Interviewer: What surface does this nanobody cover on its target, a glutaredoxin domain-containing protein from Methanothrix?

The target sequence is: MMERRALPGQILREDKMRKNILYAKRDCENGKRLARLLERAKLKFEKRDLESNEAISQLKSLGICSITSPVLLMDDNPIRFLDSSCFRTIGDKDLLAMIR

The starting nanobody is: QVQLVESGGGLVQAGGTLKLSCAASGSISSIALMAWYRQAPGKQRELVASITDDGKTTYADSVKGRFTISKDNAENTLYLRMNSLKPEDTAVYYCKALQREGRLYILYWGQGTQVTVSS

Modelled complex:
């Protein structure tokens, strides 16, 4: 039986993990930096090619319309994301704190 | 922590009018943009209209001149007035809020309200 039920003040727990999706162009240095950071932190993620029509369509369907490389989507409830604007001045420690 | 609750959907004949409401509550001071999206059966969710915190609006071509987005800042309520409704406007309509806290963007969606336009 696949019935989801949440108790008051409790997040319904099933065997789904937060899904991290890294959208980046192939040669994006900040995309590579973020991938390495996620790997070192042992955070699972999926890469998607931001040059593909499928990736752009997915971001637009989520309401993310200003699309520049990279975008890290943290598919939680609520959905959270970081766009390319955060990588110019922020260090890895602070970036990791926002991701975790 | 923003909660969005839509209301005002229903069944209406073609040519009719509906007004949708979306009440926002919680940590709403950092909301940068609110919008209405819709999803018809078998189709992707699409933007209908958006409004920024400073009042700039955007509309999908299919609704321009028929729909009006507005926001009541005192009541923290987003509106969509829908005139000259067509069967093609039949969809679940969703309220969205984009919150910005520092460098982090947070997307909130309401549960949706059904709009059905009969011919």

Designer: It covers an exposed strand and the neighboring loops and helices. All structures and binding effects here are computed predictions, not measurements. Numbering runs sequentially along each chain, without an antibody scheme. In the binder's CDR3 loop, Y105 and L107 form backbone hydrogen bonds with target F81 and I79, while R103 lies against target C86, I90 and M98.

Interviewer: With that as the working design, what do Y105A and L107I do?

Designer: They are predicted to destabilize the complex. Both backbone bonds survive, but position 105 loses target D83, and 107 stops packing against target I64 and I79. That lost packing may outweigh a new salt bridge between binder R100 and target D83.

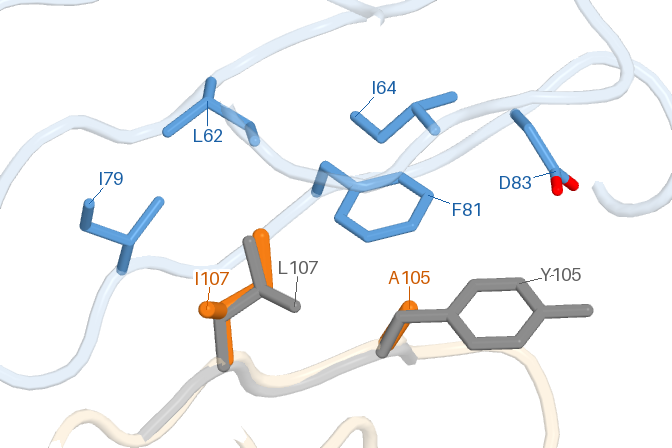
Y105A and L107I beside target I64, I79, F81 and D83, with old side chains gray, new ones orange and target residues blue. Here and below, any dashes link polar atoms that lie close in one sampled model; the text goes by what most predictions agree on, which may be fewer bonds.

Interviewer: How about L98E with Y108F?

Designer: Predicted stability is about the same, so the working design stays. Glutamate trades leucine's contact with target F81 for a brush against G63. Phenylalanine rests on target P78 as tyrosine does, and binder Y105 gains a hydrogen bond to target D83, perhaps compensating.

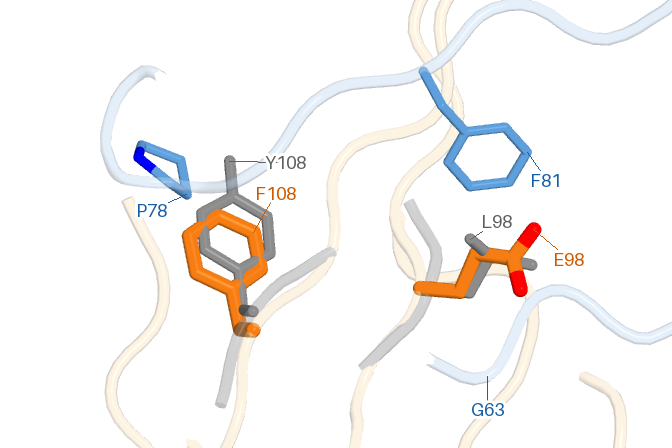
L98E and Y108F near target G63, P78 and F81.

Interviewer: And R100N with R103D?

Designer: This pair is expected to destabilize the complex. Position 100 has no lasting contact either way. Aspartate at 103 still meets target C86, I90 and M98 but loses the hydrogen bond to T89. A short, charged side chain probably suits this greasy patch poorly.

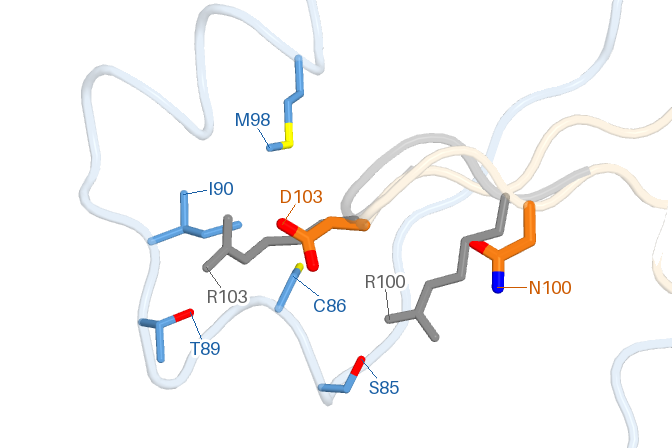
R100N and R103D with target C86, T89, I90 and M98.

Interviewer: What happens with Y105V and I106D?

Designer: The prediction is strong destabilization. The original residues cover target P78, R80, F81 and D83, but the variant cannot be placed reliably, so there are no new contacts to explain the result.

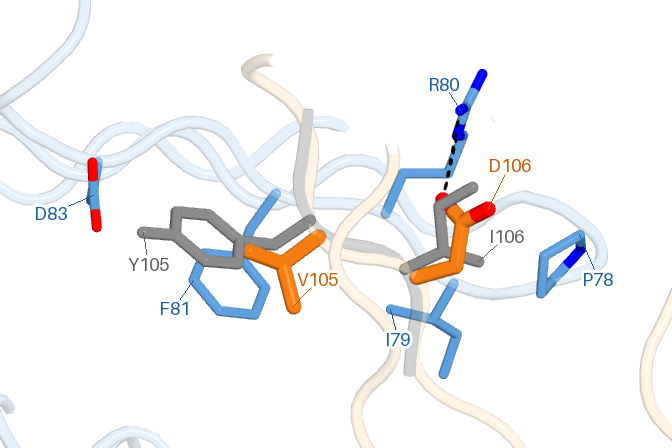
Y105V and I106D with target P78, R80, F81 and D83.

Interviewer: What about L98F with L107G?

Designer: These are also predicted to destabilize the complex greatly, leaving its arrangement uncertain. Both leucines touch target F81, and binder L107 also reaches target I64 and I79. Glycine removes that side chain and loosens the backbone, a plausible cause, though L98F may contribute.

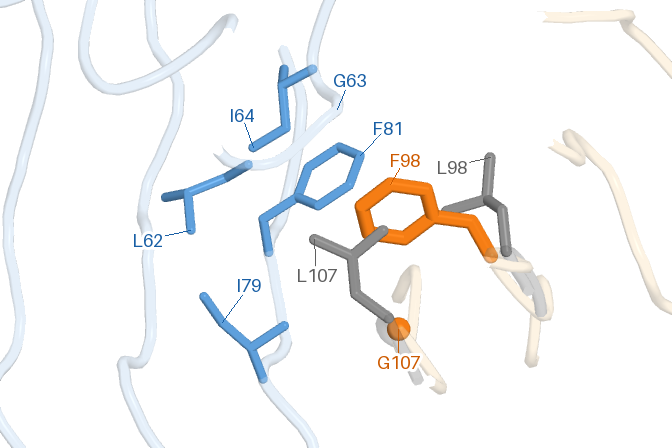
L98F and L107G with target I64, I79 and F81.

Interviewer: And R103F with L107I?

Designer: They are predicted to stabilize the complex, and this variant becomes the working design. Phenylalanine gives up the hydrogen bond to target T89 but keeps C86, I90 and M98, nonpolar neighbors that likely prefer an uncharged ring. Isoleucine retains target I79 and F81 while losing I64. Since L107I also appears in a less favorable variant, R103F is a tempting explanation, but neither mutation is isolated.

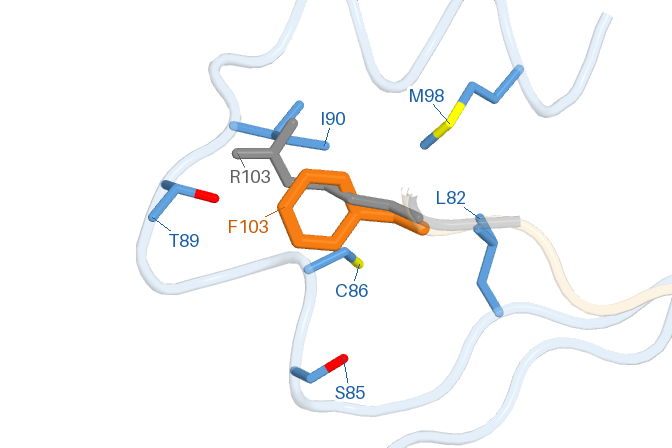
R103F beside target C86, T89, I90 and M98.

Interviewer: What do R100Y and L104T do?

Designer: They sharply destabilize the modelled complex. Position 100 loses a glancing contact with target S85. At 104, threonine keeps target L82 but exchanges R80 for M74, and binder I107 stops packing against target I79. The smaller, more polar residue may seat the loop less well.

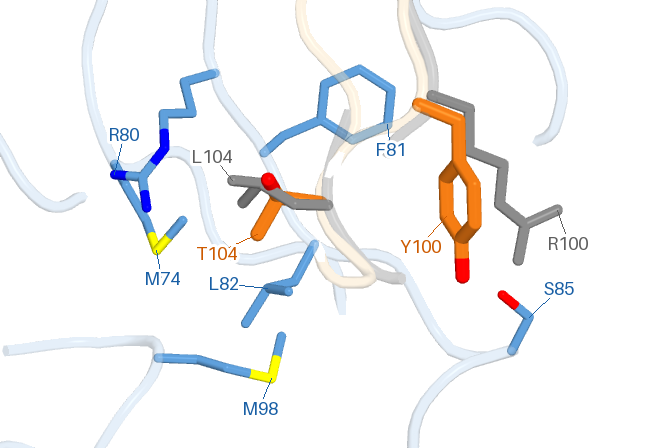
R100Y and L104T with target M74, R80, L82 and S85.

Interviewer: How does R100K with Y108G fare?

Designer: Computed stability is essentially unchanged, and neither mutation is kept. Lysine no longer grazes target S85, and glycine leaves target P78, which binder Q1 now touches. Neither original side chain seems essential.

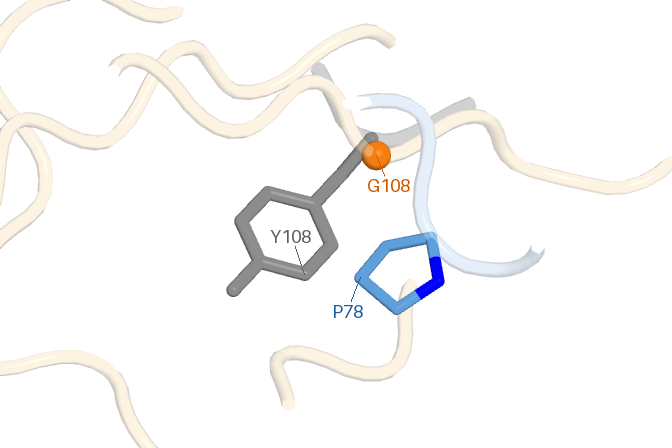
Y108G beside target P78.

Interviewer: What about F103I with Y105T?

Designer: A large destabilization is predicted. Isoleucine keeps the ring's partners and adds target L82, but threonine loses target D83, and binder L98 comes away from target F81. Those losses may matter, although the contacts hardly explain the size of the drop.

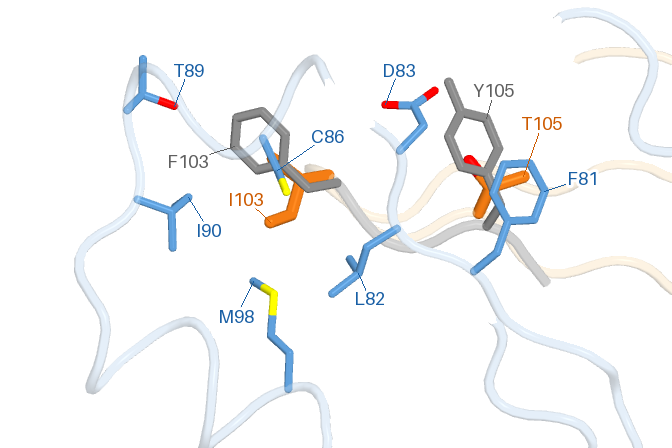
F103I and Y105T with target F81, L82, D83, C86, I90 and M98.

Interviewer: And Y105D with Y108I?

Designer: The pair is predicted to destabilize the complex. Aspartate keeps the backbone bond but puts a negative charge near target D83, which probably repels it. Position 108 loses target P78, and binder L98 and L104 lose target F81 and L82, respectively. New contacts with target L62 and G63 apparently fall short of compensating.

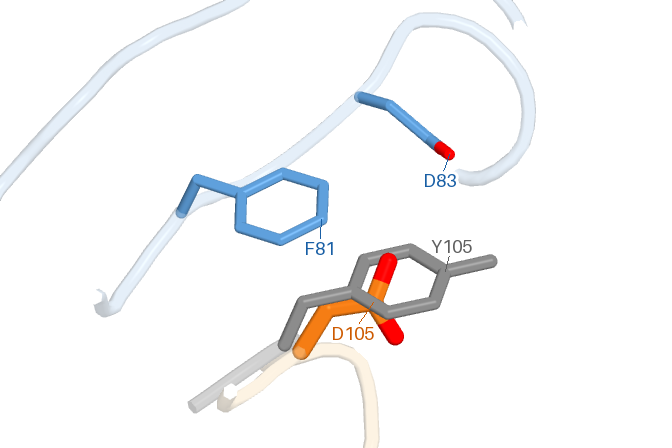
Y105D beside target F81 and D83.

Interviewer: What comes of L98V and F103S?

Designer: They are expected to destabilize it too. Valine fails to reach target F81, and serine keeps target C86 and M98 but loses I90. Both smaller residues presumably leave hydrophobic surface uncovered.

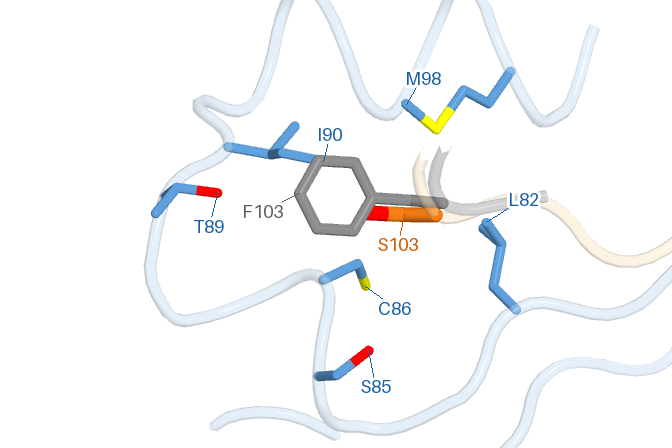
F103S near target C86, I90 and M98.

Interviewer: How about I106V with I107P?

Designer: The complex is predicted to be severely destabilized, with no dependable placement of the binder. The two isoleucines normally span target P78 through F81. Proline lacks a backbone amide hydrogen and fits strands poorly, so it could disrupt the pairing with target I79.

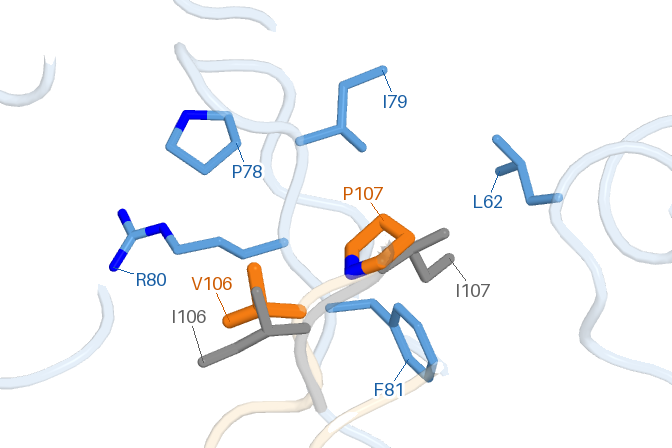
I106V and I107P with target P78, I79, R80 and F81.

Interviewer: What about Q99L with Y105K?

Designer: Together they stabilize the modelled complex, and both join the working design. Lysine preserves tyrosine's backbone bond and its packing against target F81 and D83, and adds a salt bridge to D83. Binder I107 gains target G63 and framework W109 engages target L62, while binder L104 loses target L82. The charge pairing is a likely reason, although position 99, without lasting contact before or after, could act indirectly.

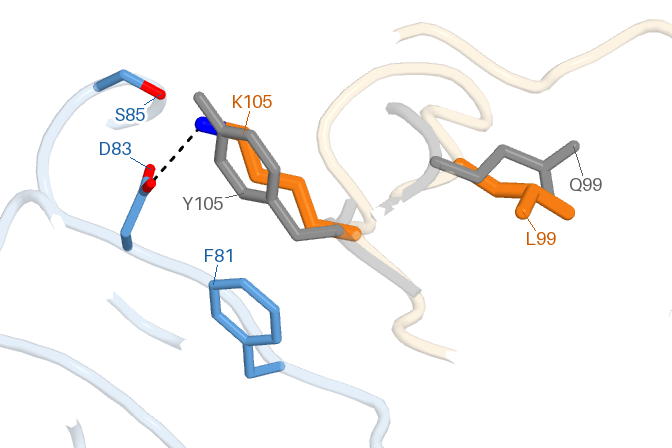
Q99L and Y105K with target F81, D83 and S85.

Interviewer: And K105V with I107L?

Designer: These are predicted to destabilize the complex heavily. Valine loses the salt bridge, and leucine packs against target L62 instead of G63, I64, I79 and F81. Binder K96, L98 and L104 also shed contacts. Both backbone bonds persist, suggesting that strand pairing alone is insufficient.

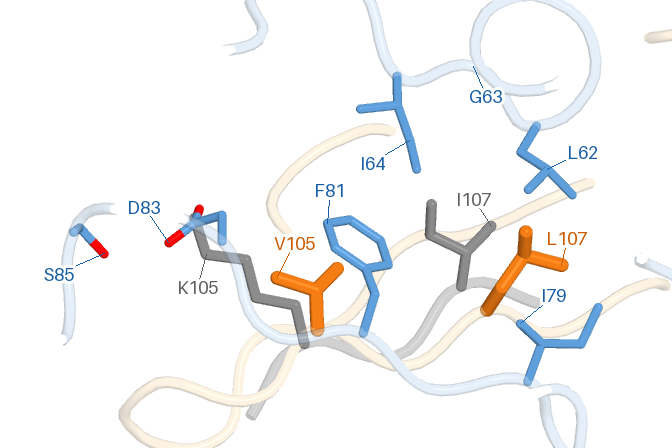
K105V and I107L with target L62, I79, F81 and D83.

Interviewer: What if K105E accompanies I107L?

Designer: Again, strong destabilization is predicted. Leucine here keeps target G63, I79 and F81, but glutamate replaces the salt bridge with a like charge beside target D83. Repulsion plausibly contributes, as may binder F103 losing target M98 and binder K96 and W109 losing their packing against target G63.

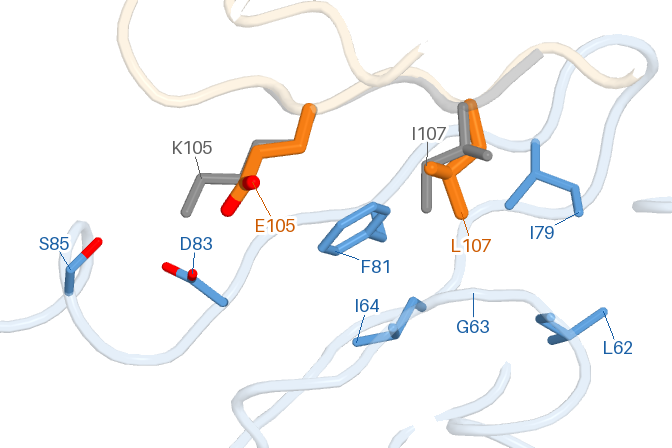
K105E and I107L with target G63, I79, F81 and D83.

Interviewer: How do K96A and I107W fare?

Designer: They greatly destabilize the computed complex. Alanine loses lysine's hydrogen bond to the backbone of target G63. Tryptophan gives up packing against target I64 and I79 and bonds to the backbone of target L62, while binder W109 loses its own bond there. The ring may be too bulky, but the two effects cannot be separated.

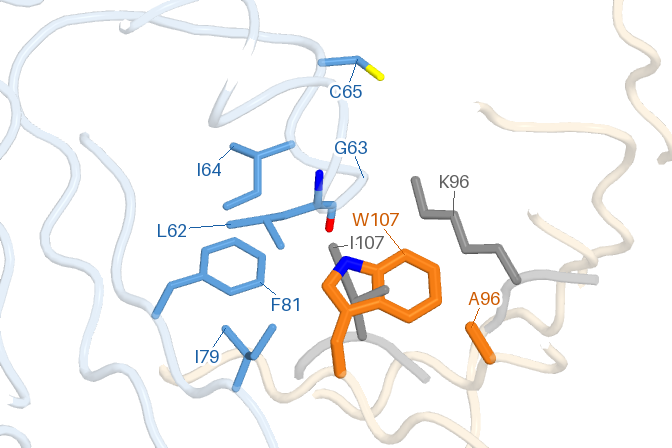
K96A and I107W with target L62, G63, I64 and I79.

Interviewer: And L104Q with I107H?

Designer: A steep destabilization is expected, and no reliable arrangement emerges. In the working design, L104 lies against target R80 and I107 sits among nonpolar target residues. More polar replacements may fit badly, though no new contacts can confirm that.

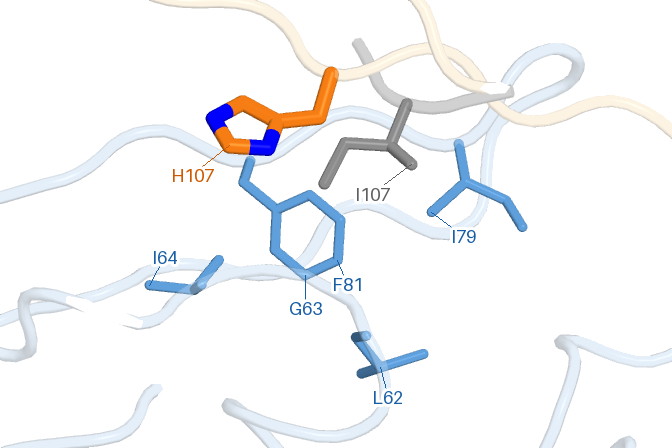
I107H with target G63, I64, I79 and F81.

Interviewer: Which design is best overall?

Designer: The working design carrying Q99L, R103F, Y105K and L107I, which is predicted to form a far more stable complex than the starting nanobody.

Its sequence is: QVQLVESGGGLVQAGGTLKLSCAASGSISSIALMAWYRQAPGKQRELVASITDDGKTTYADSVKGRFTISKDNAENTLYLRMNSLKPEDTAVYYCKALLREGFLKIIYWGQGTQVTVSS

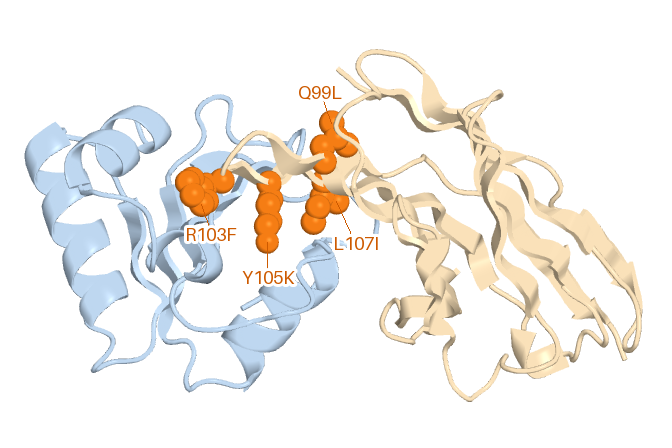
The whole final complex, with the target pale blue, the binder pale orange and side chains that differ from the start as orange spheres.

Interviewer: So what does this target want from a binder?

Designer: The predictions favor a CDR3 that pairs its backbone with target I79 and F81 and matches the surrounding chemistry. That means phenylalanine at binder 103 against target C86, I90 and M98, lysine at 105 beside target D83, and isoleucine at 107 against target I64, I79 and F81. In support, binder K96 bonds to target G63, while binder L104 and I106 supply nonpolar packing along the strand. Positions 100 and 108 appear more tolerant.

Because the mutations come in pairs, individual preferences remain inferences. Still, the predictions argue against acidic or short residues at 105, small polar ones at 103, polar replacements at 104 and 106, and glycine, proline or aromatic rings at 107.